# Editing a nanobody against a chagasin domain protein

The target is the proteinase inhibitor I42 chagasin domain-containing protein from Eubacteriales.

Target sequence: MINYVFVNDLIEIQLEEPPNNRKWELDLPRGFQTIKGSYNPNGYTLIRKWVIQPLVPGEFTIYCYYRQLCCGNPIVETRAYRIIVQ

Starting nanobody, numbered sequentially along the chain: QVQLVESGGGSVQPGESLRLSCQASGRSFSRYTMAWYRQAPGKQRELVARISTTGITFYGDSAWGRFTISRDNTRNTVYLQMTSLNVEDTAVYYCNGRDSLLVINRPRENYWGRGTQVTVSS

Predicted starting complex, target first:
């Protein structure tokens, strides 16, 4: 799926993160900034969230990596979001 | 939900000016990026002008130097001031509002007015 935004729009990413010794990591490309991040904001949803903001137009892929918190922190899952900033 | 109602269209002669207005109903107008698009018969819809939530503007090639987009968040209104109109500006002009927040994997709110006809004829 391709996601279309304008420069300075806000993008919210939500990822399920049960308490299983694994954590999502956001790999943000140049030309973006993080506005905020949070985990489990409603106490029971077990959701990792980021709000990010593109600062320049272009085509980007936002990667999120799900890492095990032990044993060298291997990536066990990847999410990719294709963003076109206009 | 948000409804957009355009006004100010009509028939004018080349060289004249028109001001289009778009009244938004509903809450959160200040969170939407607003735009004017136009579509002439037999042509694809094209961006005329866009204005961000903070007032940053962008103009399509056809509008550059002649048209001005502005917004009044207290009146929930966006305007398009058109000057030096020519026959090629004849089109239906549409107001567009798009939520400046995209939640990944959720539908993005995007609203269109019904359009207002602008006719420029000699």
């Amino acid at each position: 799926m391709i996601n279309y935004v304008f420069v300075n729009d806000l993008i919210e990413i939500q990822l399920e993160e049960p308490p299983n010794n694994r954590k999502w990591e956001l790999d943000l490309p140049r030309g973006f900034q993080t506005i905020k991040g949070s985990y489990n904001p409603n106490g029971y949803t077990l959701i990792r969230k980021w709000v990010i903001q593109p600062l320049v137009p272009g085509e980007f892929t936002i990667y999120c990596y799900y890492r095990q918190l032990c044993c060298g922190n291997p990536i066990v899952e990847t999410r990719a979001y294709r963003i076109i900033v206009q | 939900q948000v409804q957009l109602v355009e006004s100010g269209g009509g028939s004018v002669q080349p060289g004249e000016s028109l001001r289009l207005s778009c009244q938004a109903s509903g809450r959160s107008f200040s969170r939407y990026t607003m735009a004017w698009y136009r579509q002439a018969p037999g042509k694809q819809r094209e961006l005329v002008a866009r204005i961000s939530t903070t007032g940053i503007t962008f103009y399509g090639d056809s509008a550059w130097g002649r048209f001005t987009i502005s917004r009044d968040n207290t009146r929930n209104t966006v305007y398009l001031q058109m000057t030096s109109l020519n026959v090629e500006d004849t089109a239906v002009y549409y107001c567009n509002g798009r939520d400046s927040l995209l939640v990944i994997n959720r539908p993005r709110e995007n609203y269109w007015g019904r359009g207002t006809q602008v006719t420029v004829s000699s």

All structures and changes in binding described here were predicted by computation, and none was measured.

## L101Y, V103K and R108L

Relative to the starting nanobody, the mutant with L101Y, V103K and R108L in CDR3 was predicted to bind far better. L101 had touched only the target's L10. Tyrosine kept that contact, reached target V51 and E12, and hydrogen-bonded to E12, a good use of a ring with a polar tip. K103 lay against E12 as valine had, now placing a positive charge near the acid.

R108L gave up a salt bridge to target D9 and a hydrogen bond to the backbone of target Y4. Elsewhere, binder I104 gained contacts with target N3 and I83. No single edit could claim the gain, and all three were carried forward as the working design.

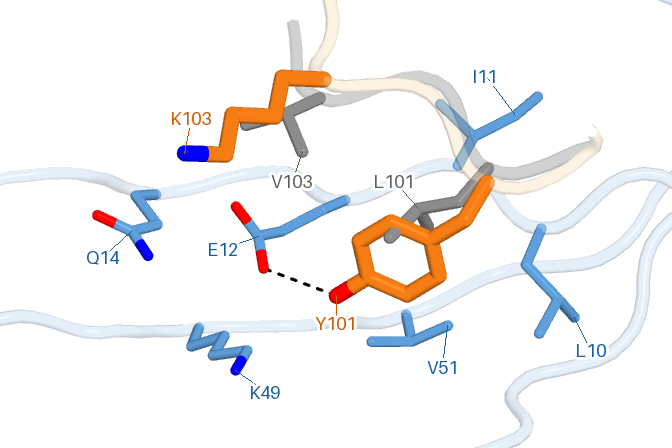
L101Y and V103K near target L10, E12 and V51, with old side chains in gray, new ones in orange and target residues in blue. Throughout, dashed lines are the polar contacts of just the one model drawn; the text counts only contacts that most of the models share.

## K103V and N105G

For K103V with N105G, the predicted outcome was little change in affinity. Valine still rested against target E12. Glycine lost the hydrogen bonds that N105 had made to target N3, along with its contacts at M1 and Y81. Apparently neither the lysine's charge nor the asparagine's bonds were essential, unless the edits offset each other. The working design stayed as it was.

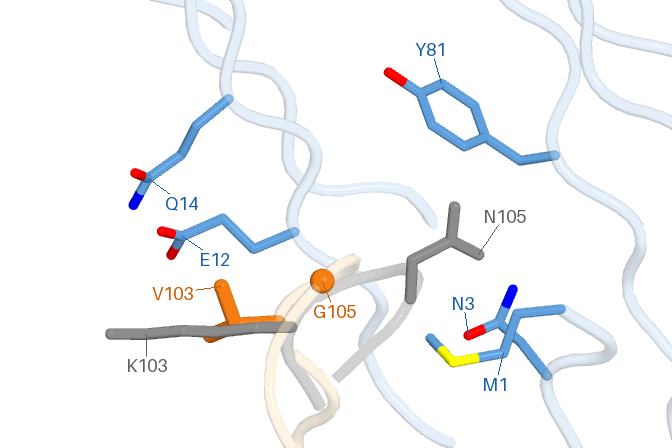
N105G and K103V, with target M1, N3, E12 and Y81.

## Y101L and K103I

With Y101L and K103I, the binder ended up binding far worse in the model. Leucine held on to target L10 but lost V51 and E12, including the hydrogen bond, while I103 only grazed target E12 and Q14. Since valine had seemed acceptable at 103, losing the tyrosine was the likelier cause. Neither edit was kept.

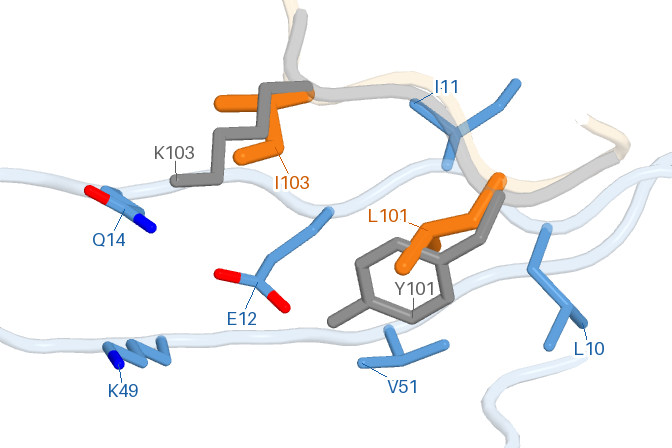
Y101L and K103I beside target L10, E12, Q14 and V51.

## N105A and L108W

Applied to the working design, N105A and L108W were computed to disfavor binding strongly. Alanine lost the asparagine's contacts with target M1, N3 and Y81, and tryptophan found no lasting partner where leucine had brushed target Y4. Binder S100 also lost its backbone hydrogen bond to target L10. Glycine had shed the same contacts at 105 without evident cost, so the bulky tryptophan or a backbone preference at 105 may have been responsible. Both edits were dropped.

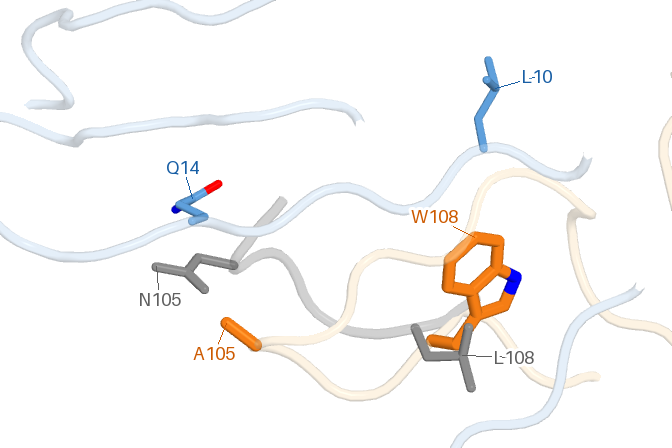
N105A and L108W near target L10 and Q14, with the old binder laid onto the new pose.

## R50N and Y101L

Under R50N and Y101L, predicted affinity fell sharply. In CDR2, asparagine still touched target F6, as arginine had. L101 contacted target L10 and E12, but it could not hydrogen-bond through its side chain and no longer reached V51. This again suggested that the tyrosine mattered, although R50N could have shared the blame. The pair was discarded.

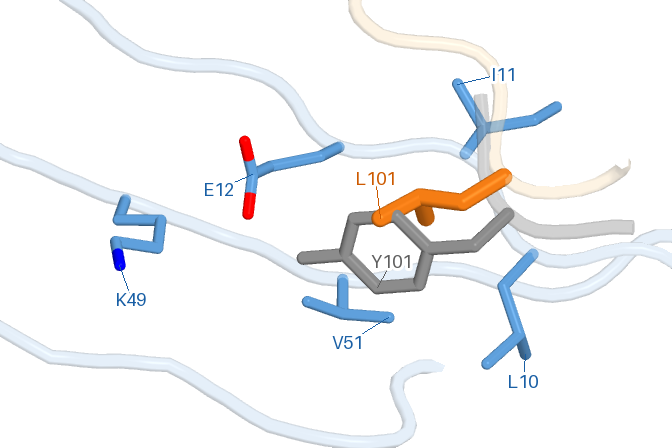
Y101L among target L10, E12 and V51.

## I104V

On its own, I104V was predicted to leave binding about level with the working design. Isoleucine had nestled among target N3, I11, I13, Y81 and I83. Valine, one carbon smaller, kept I13, Y81 and the backbone hydrogen bond with target E12. Those may have been the contacts that mattered most in this largely hydrophobic patch. Isoleucine stayed in the working design.

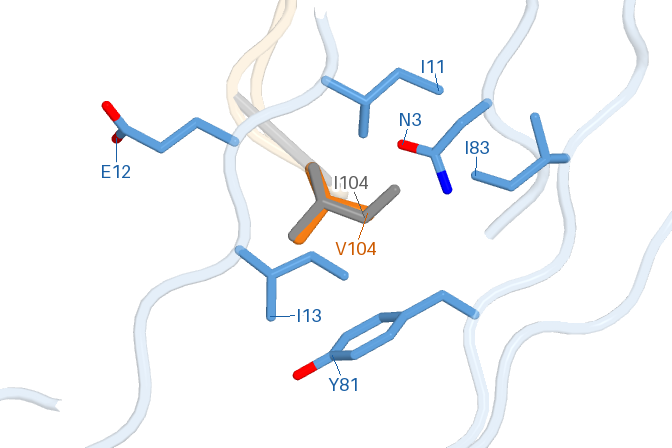
I104V with target N3, I11, E12, I13, Y81 and I83.

## R50V, I56T and Y101W

Compared with the working design, the mutant with R50V, I56T and Y101W was expected to bind far worse. R50 had touched target F6, I56 in CDR2 had skimmed target N8, and Y101 had bonded to target E12. The mutant could not be placed reliably on the target, so its new contacts were unknown. Tryptophan is larger than tyrosine and lacks its hydroxyl, but any of the edits could have caused the loss. None was kept.

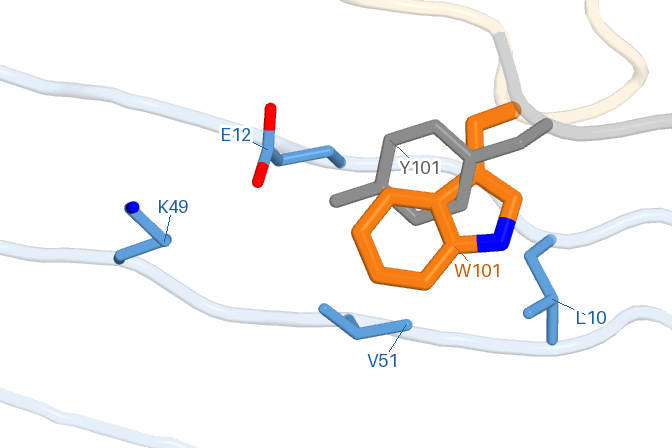
Y101W beside target L10, E12, K49 and V51.

## S100D and Y101L

For S100D with Y101L, the prediction was a large loss of affinity. S100 had made a backbone hydrogen bond with target L10, next to the tyrosine's contacts, and the mutant yielded no trustworthy arrangement to compare. An aspartate near target D9 might have been repelled, but every mutant with Y101L had already fared badly without it. The working design was unchanged.

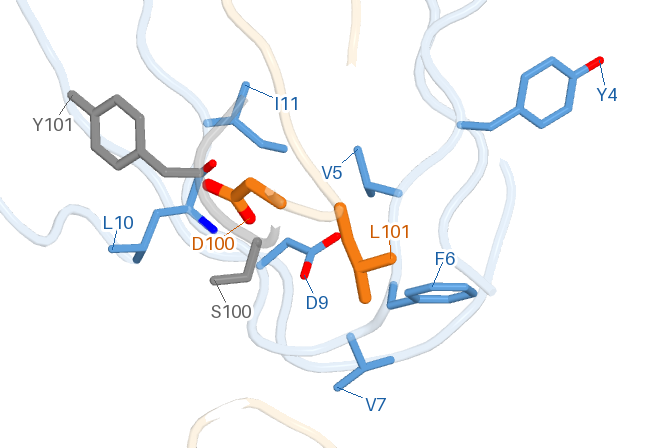
Y101L and S100D near target D9 and L10, with the mutant laid onto the earlier design's pose.

## R98Y

With R98Y alone, the binder ended up with far weaker predicted binding. This CDR3 arginine had hydrogen-bonded to the backbone of target Y4, leaned on F6 and formed a salt bridge with D9. Tyrosine kept only the bond to Y4. Binder S100 and N105 also lost backbone hydrogen bonds, although binder R50 and S52 gained contacts. A rigid, neutral ring seemed a poor substitute for a long, flexible cation facing this partly acidic surface, and R98 was retained.

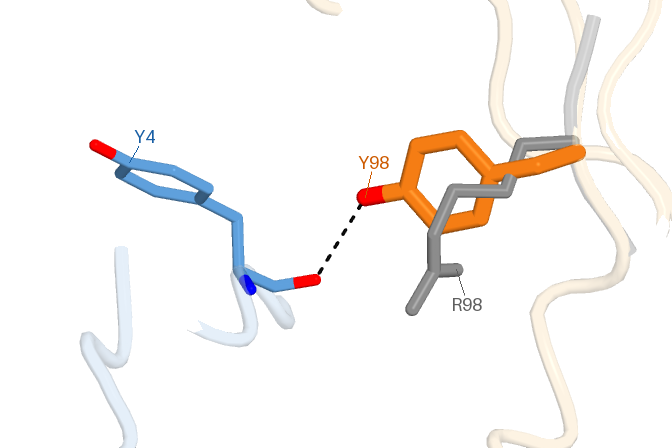
R98Y beside target Y4, with the old binder laid onto the new pose.

## R106H

Applied to the working design, R106H was roughly neutral for modelled binding. Arginine and histidine both made only glancing contact with target M1 and N3, so this CDR3 position probably had little to lose or gain from the swap. It was not carried forward.

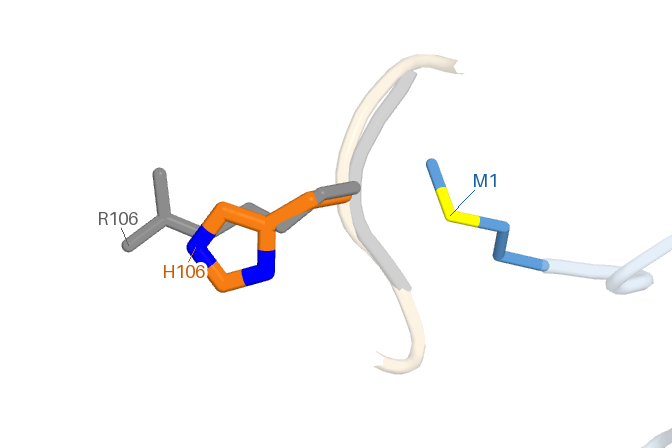
R106H near target M1.

## R98S, K103R and N105S

Under R98S, K103R and N105S, computed affinity dropped steeply. The original residues had engaged target Y4, F6 and D9 from position 98, E12 from 103, and M1, N3 and Y81 from 105. No dependable model of the new complex emerged. Losing R98 was a plausible cause, since replacing it alone had been costly, but the other edits could not be cleared. All three were set aside.

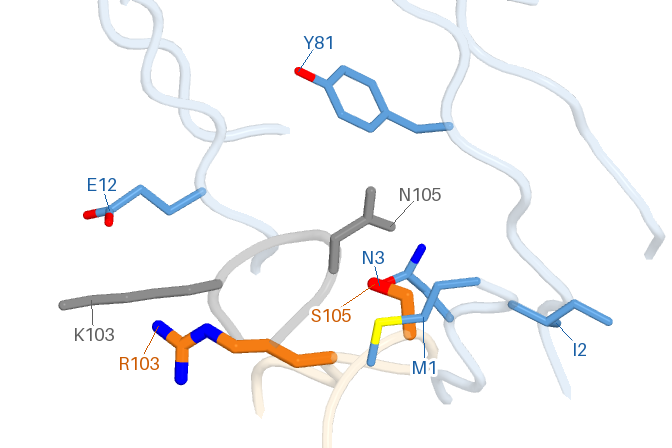
N105S and K103R near target M1, N3, E12 and Y81, with the mutant laid onto the earlier design's pose.

## N110D

The N110D mutant was predicted to bind better than the working design. Neither asparagine nor aspartate at this CDR3 position held a lasting contact with the target. Elsewhere, binder R50 gained a contact with target Y4 and a hydrogen bond to Q86, and binder S52 met F6. Binder R98 let go of target F6 and D9, and S100 lost its bond to target L10.

Similar shifts had accompanied R98Y, so the contacts did not explain the gain. The new charge may have acted indirectly on the loop's shape. N110D joined the working design.

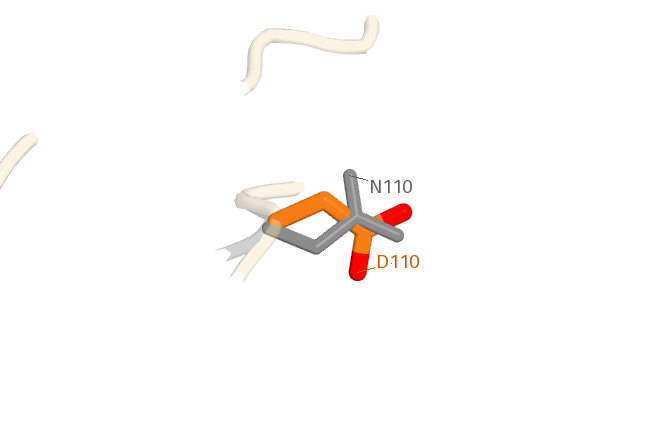
N110D, with the old binder laid onto the new pose and no target residue close enough to draw.

## R50P and I104M

Relative to the updated working design, R50P with I104M was expected to bind far worse. Methionine preserved the isoleucine's contacts, including those with target I11, I13, Y81 and I83. Proline still touched target F6 but lost Y4 and the hydrogen bond to Q86. That made R50P the stronger suspect, especially as proline can distort a strand. Neither edit was adopted.

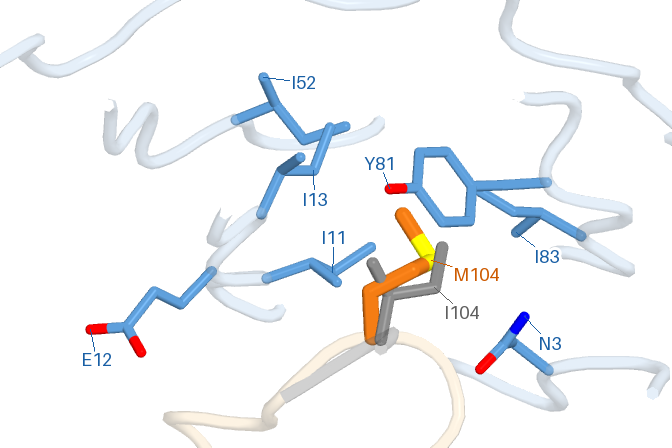
I104M among target I11, I13, Y81 and I83.

## R50F

For R50F alone, the predicted outcome was a large drop in affinity, and the model could not settle on a binding position. Phenylalanine might seem a natural neighbor for target Y4 and F6. Arginine, however, could lie against those rings while also donating a hydrogen bond to target Q86, and that combination of reach and polarity probably mattered. R50 stayed.

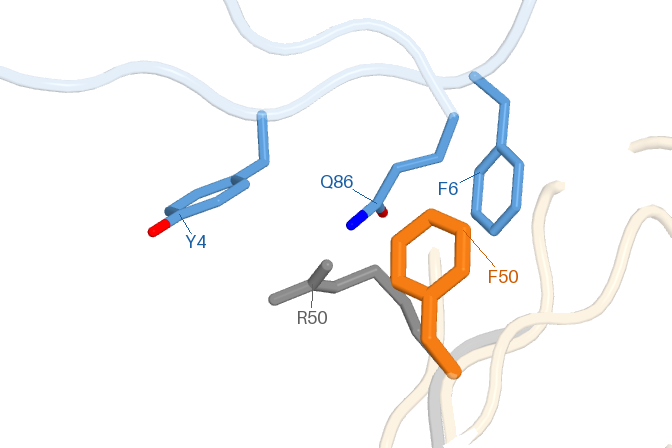
R50F near target Y4, F6 and Q86, with the mutant laid onto the earlier design's pose.

## I56L and I104V

With I56L and I104V, the binder ended up binding better in the prediction. Leucine touched target F6, as isoleucine by then did. Valine again kept target I13, Y81 and the backbone bond with E12 while releasing N3, I11 and I83. Binder N105 gained a contact with target Q14, and binder R98 lost its bond to Y4.

I104V had been neutral alone, hinting that leucine fitted F6 better, but that test came before N110D and the contacts offered no clear answer. Both edits entered the working design.

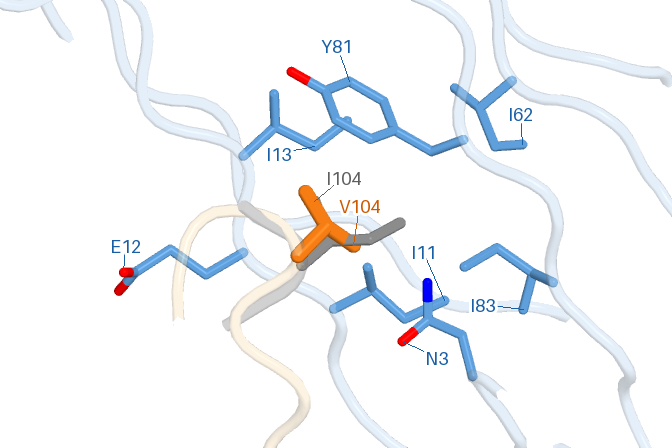
I104V beside target I11, E12, I13, Y81 and I83.

## R50N, T57N and R106G

Applied together, R50N, T57N and R106G strongly disfavored binding in the model. R50 had hydrogen-bonded to target Y4 and Q86, whereas the shorter asparagine only skimmed F6, V7 and Q86. The CDR2 residue T57 and R106 had made just faint contacts, and their replacements did no more. The nanobody shifted, with target F6 leaving binder S52, L56 and F58 for binder A35 and Y37. Losing R50 was the likeliest explanation, and the edits were discarded.

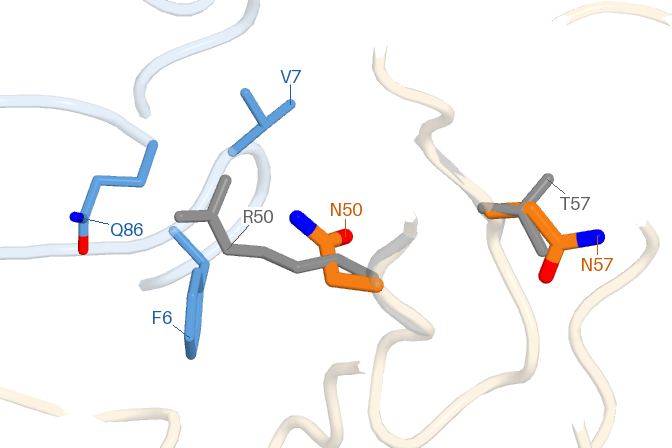
R50N and T57N near target F6, V7 and Q86, with the old binder laid onto the new pose.

## L102V and K103V

Under L102V and K103V, expected affinity moved far downward. V102 kept the backbone hydrogen bonds with target L10 and E12 and still touched V5, but it lost the leucine's contacts with N3 and I11. V103 stayed against target E12. The binder also shifted, breaking R50's bond to target Q86 and drawing S52 and L56 off target F6. Since K103V had seemed tolerable earlier, the shorter side chain at 102 was the more probable cause. Neither edit was kept.

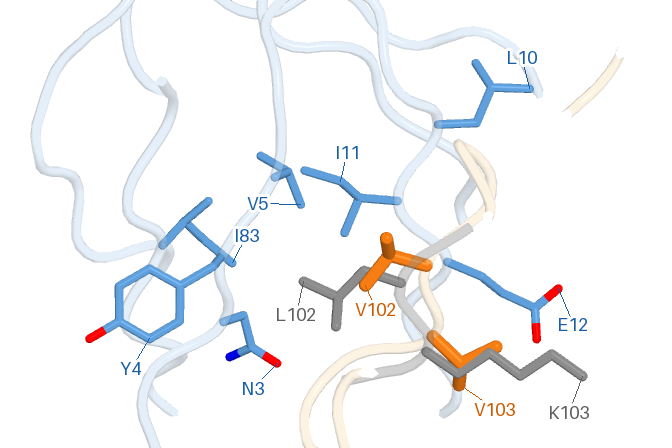
L102V and K103V with target N3, V5, L10, I11 and E12.

## The final design

The best design overall carried I56L, L101Y, V103K, I104V, R108L and N110D. It was predicted to bind far better than the starting nanobody, with a confidently modelled interface.

Final sequence: QVQLVESGGGSVQPGESLRLSCQASGRSFSRYTMAWYRQAPGKQRELVARISTTGLTFYGDSAWGRFTISRDNTRNTVYLQMTSLNVEDTAVYYCNGRDSYLKVNRPLEDYWGRGTQVTVSS

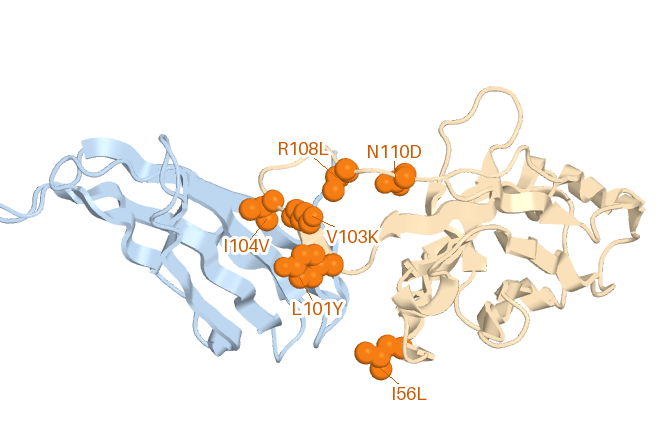
The whole final complex, with the target in pale blue, the binder in pale orange and side chains that differ from the start as orange spheres.

## What this target wants from a binder

The predictions favored a CDR3 that paired with the target's strand at L10 and E12 through the backbones of binder residues 102 and 104. Along that stretch, they favored tyrosine at 101 to cover target L10 and hydrogen-bond to E12, and leucine at 102 to reach target N3, V5 and I11. Position 104 suited a branched hydrophobic side chain, valine or isoleucine, against target I13 and Y81.

A second patch centered on target F6, surrounded by binder T33, R50, S52, L56 and F58. Arginine was preferred at 50, where it hydrogen-bonded to target Y4 and Q86. It was also preferred at 98, which ended up against target Y4 and the backbone of I2. Aspartate at 110 improved predicted binding without a direct contact.

The predictions argued against replacing either arginine, giving up Y101 or shortening L102, although only R50F and R98Y were isolated among those changes. Binder positions 103, 105 and 106 looked more forgiving, but only for certain substitutions. At 108, leucine finished against target M1 and I2, while the one mutant with a bulky tryptophan there was predicted to bind far worse.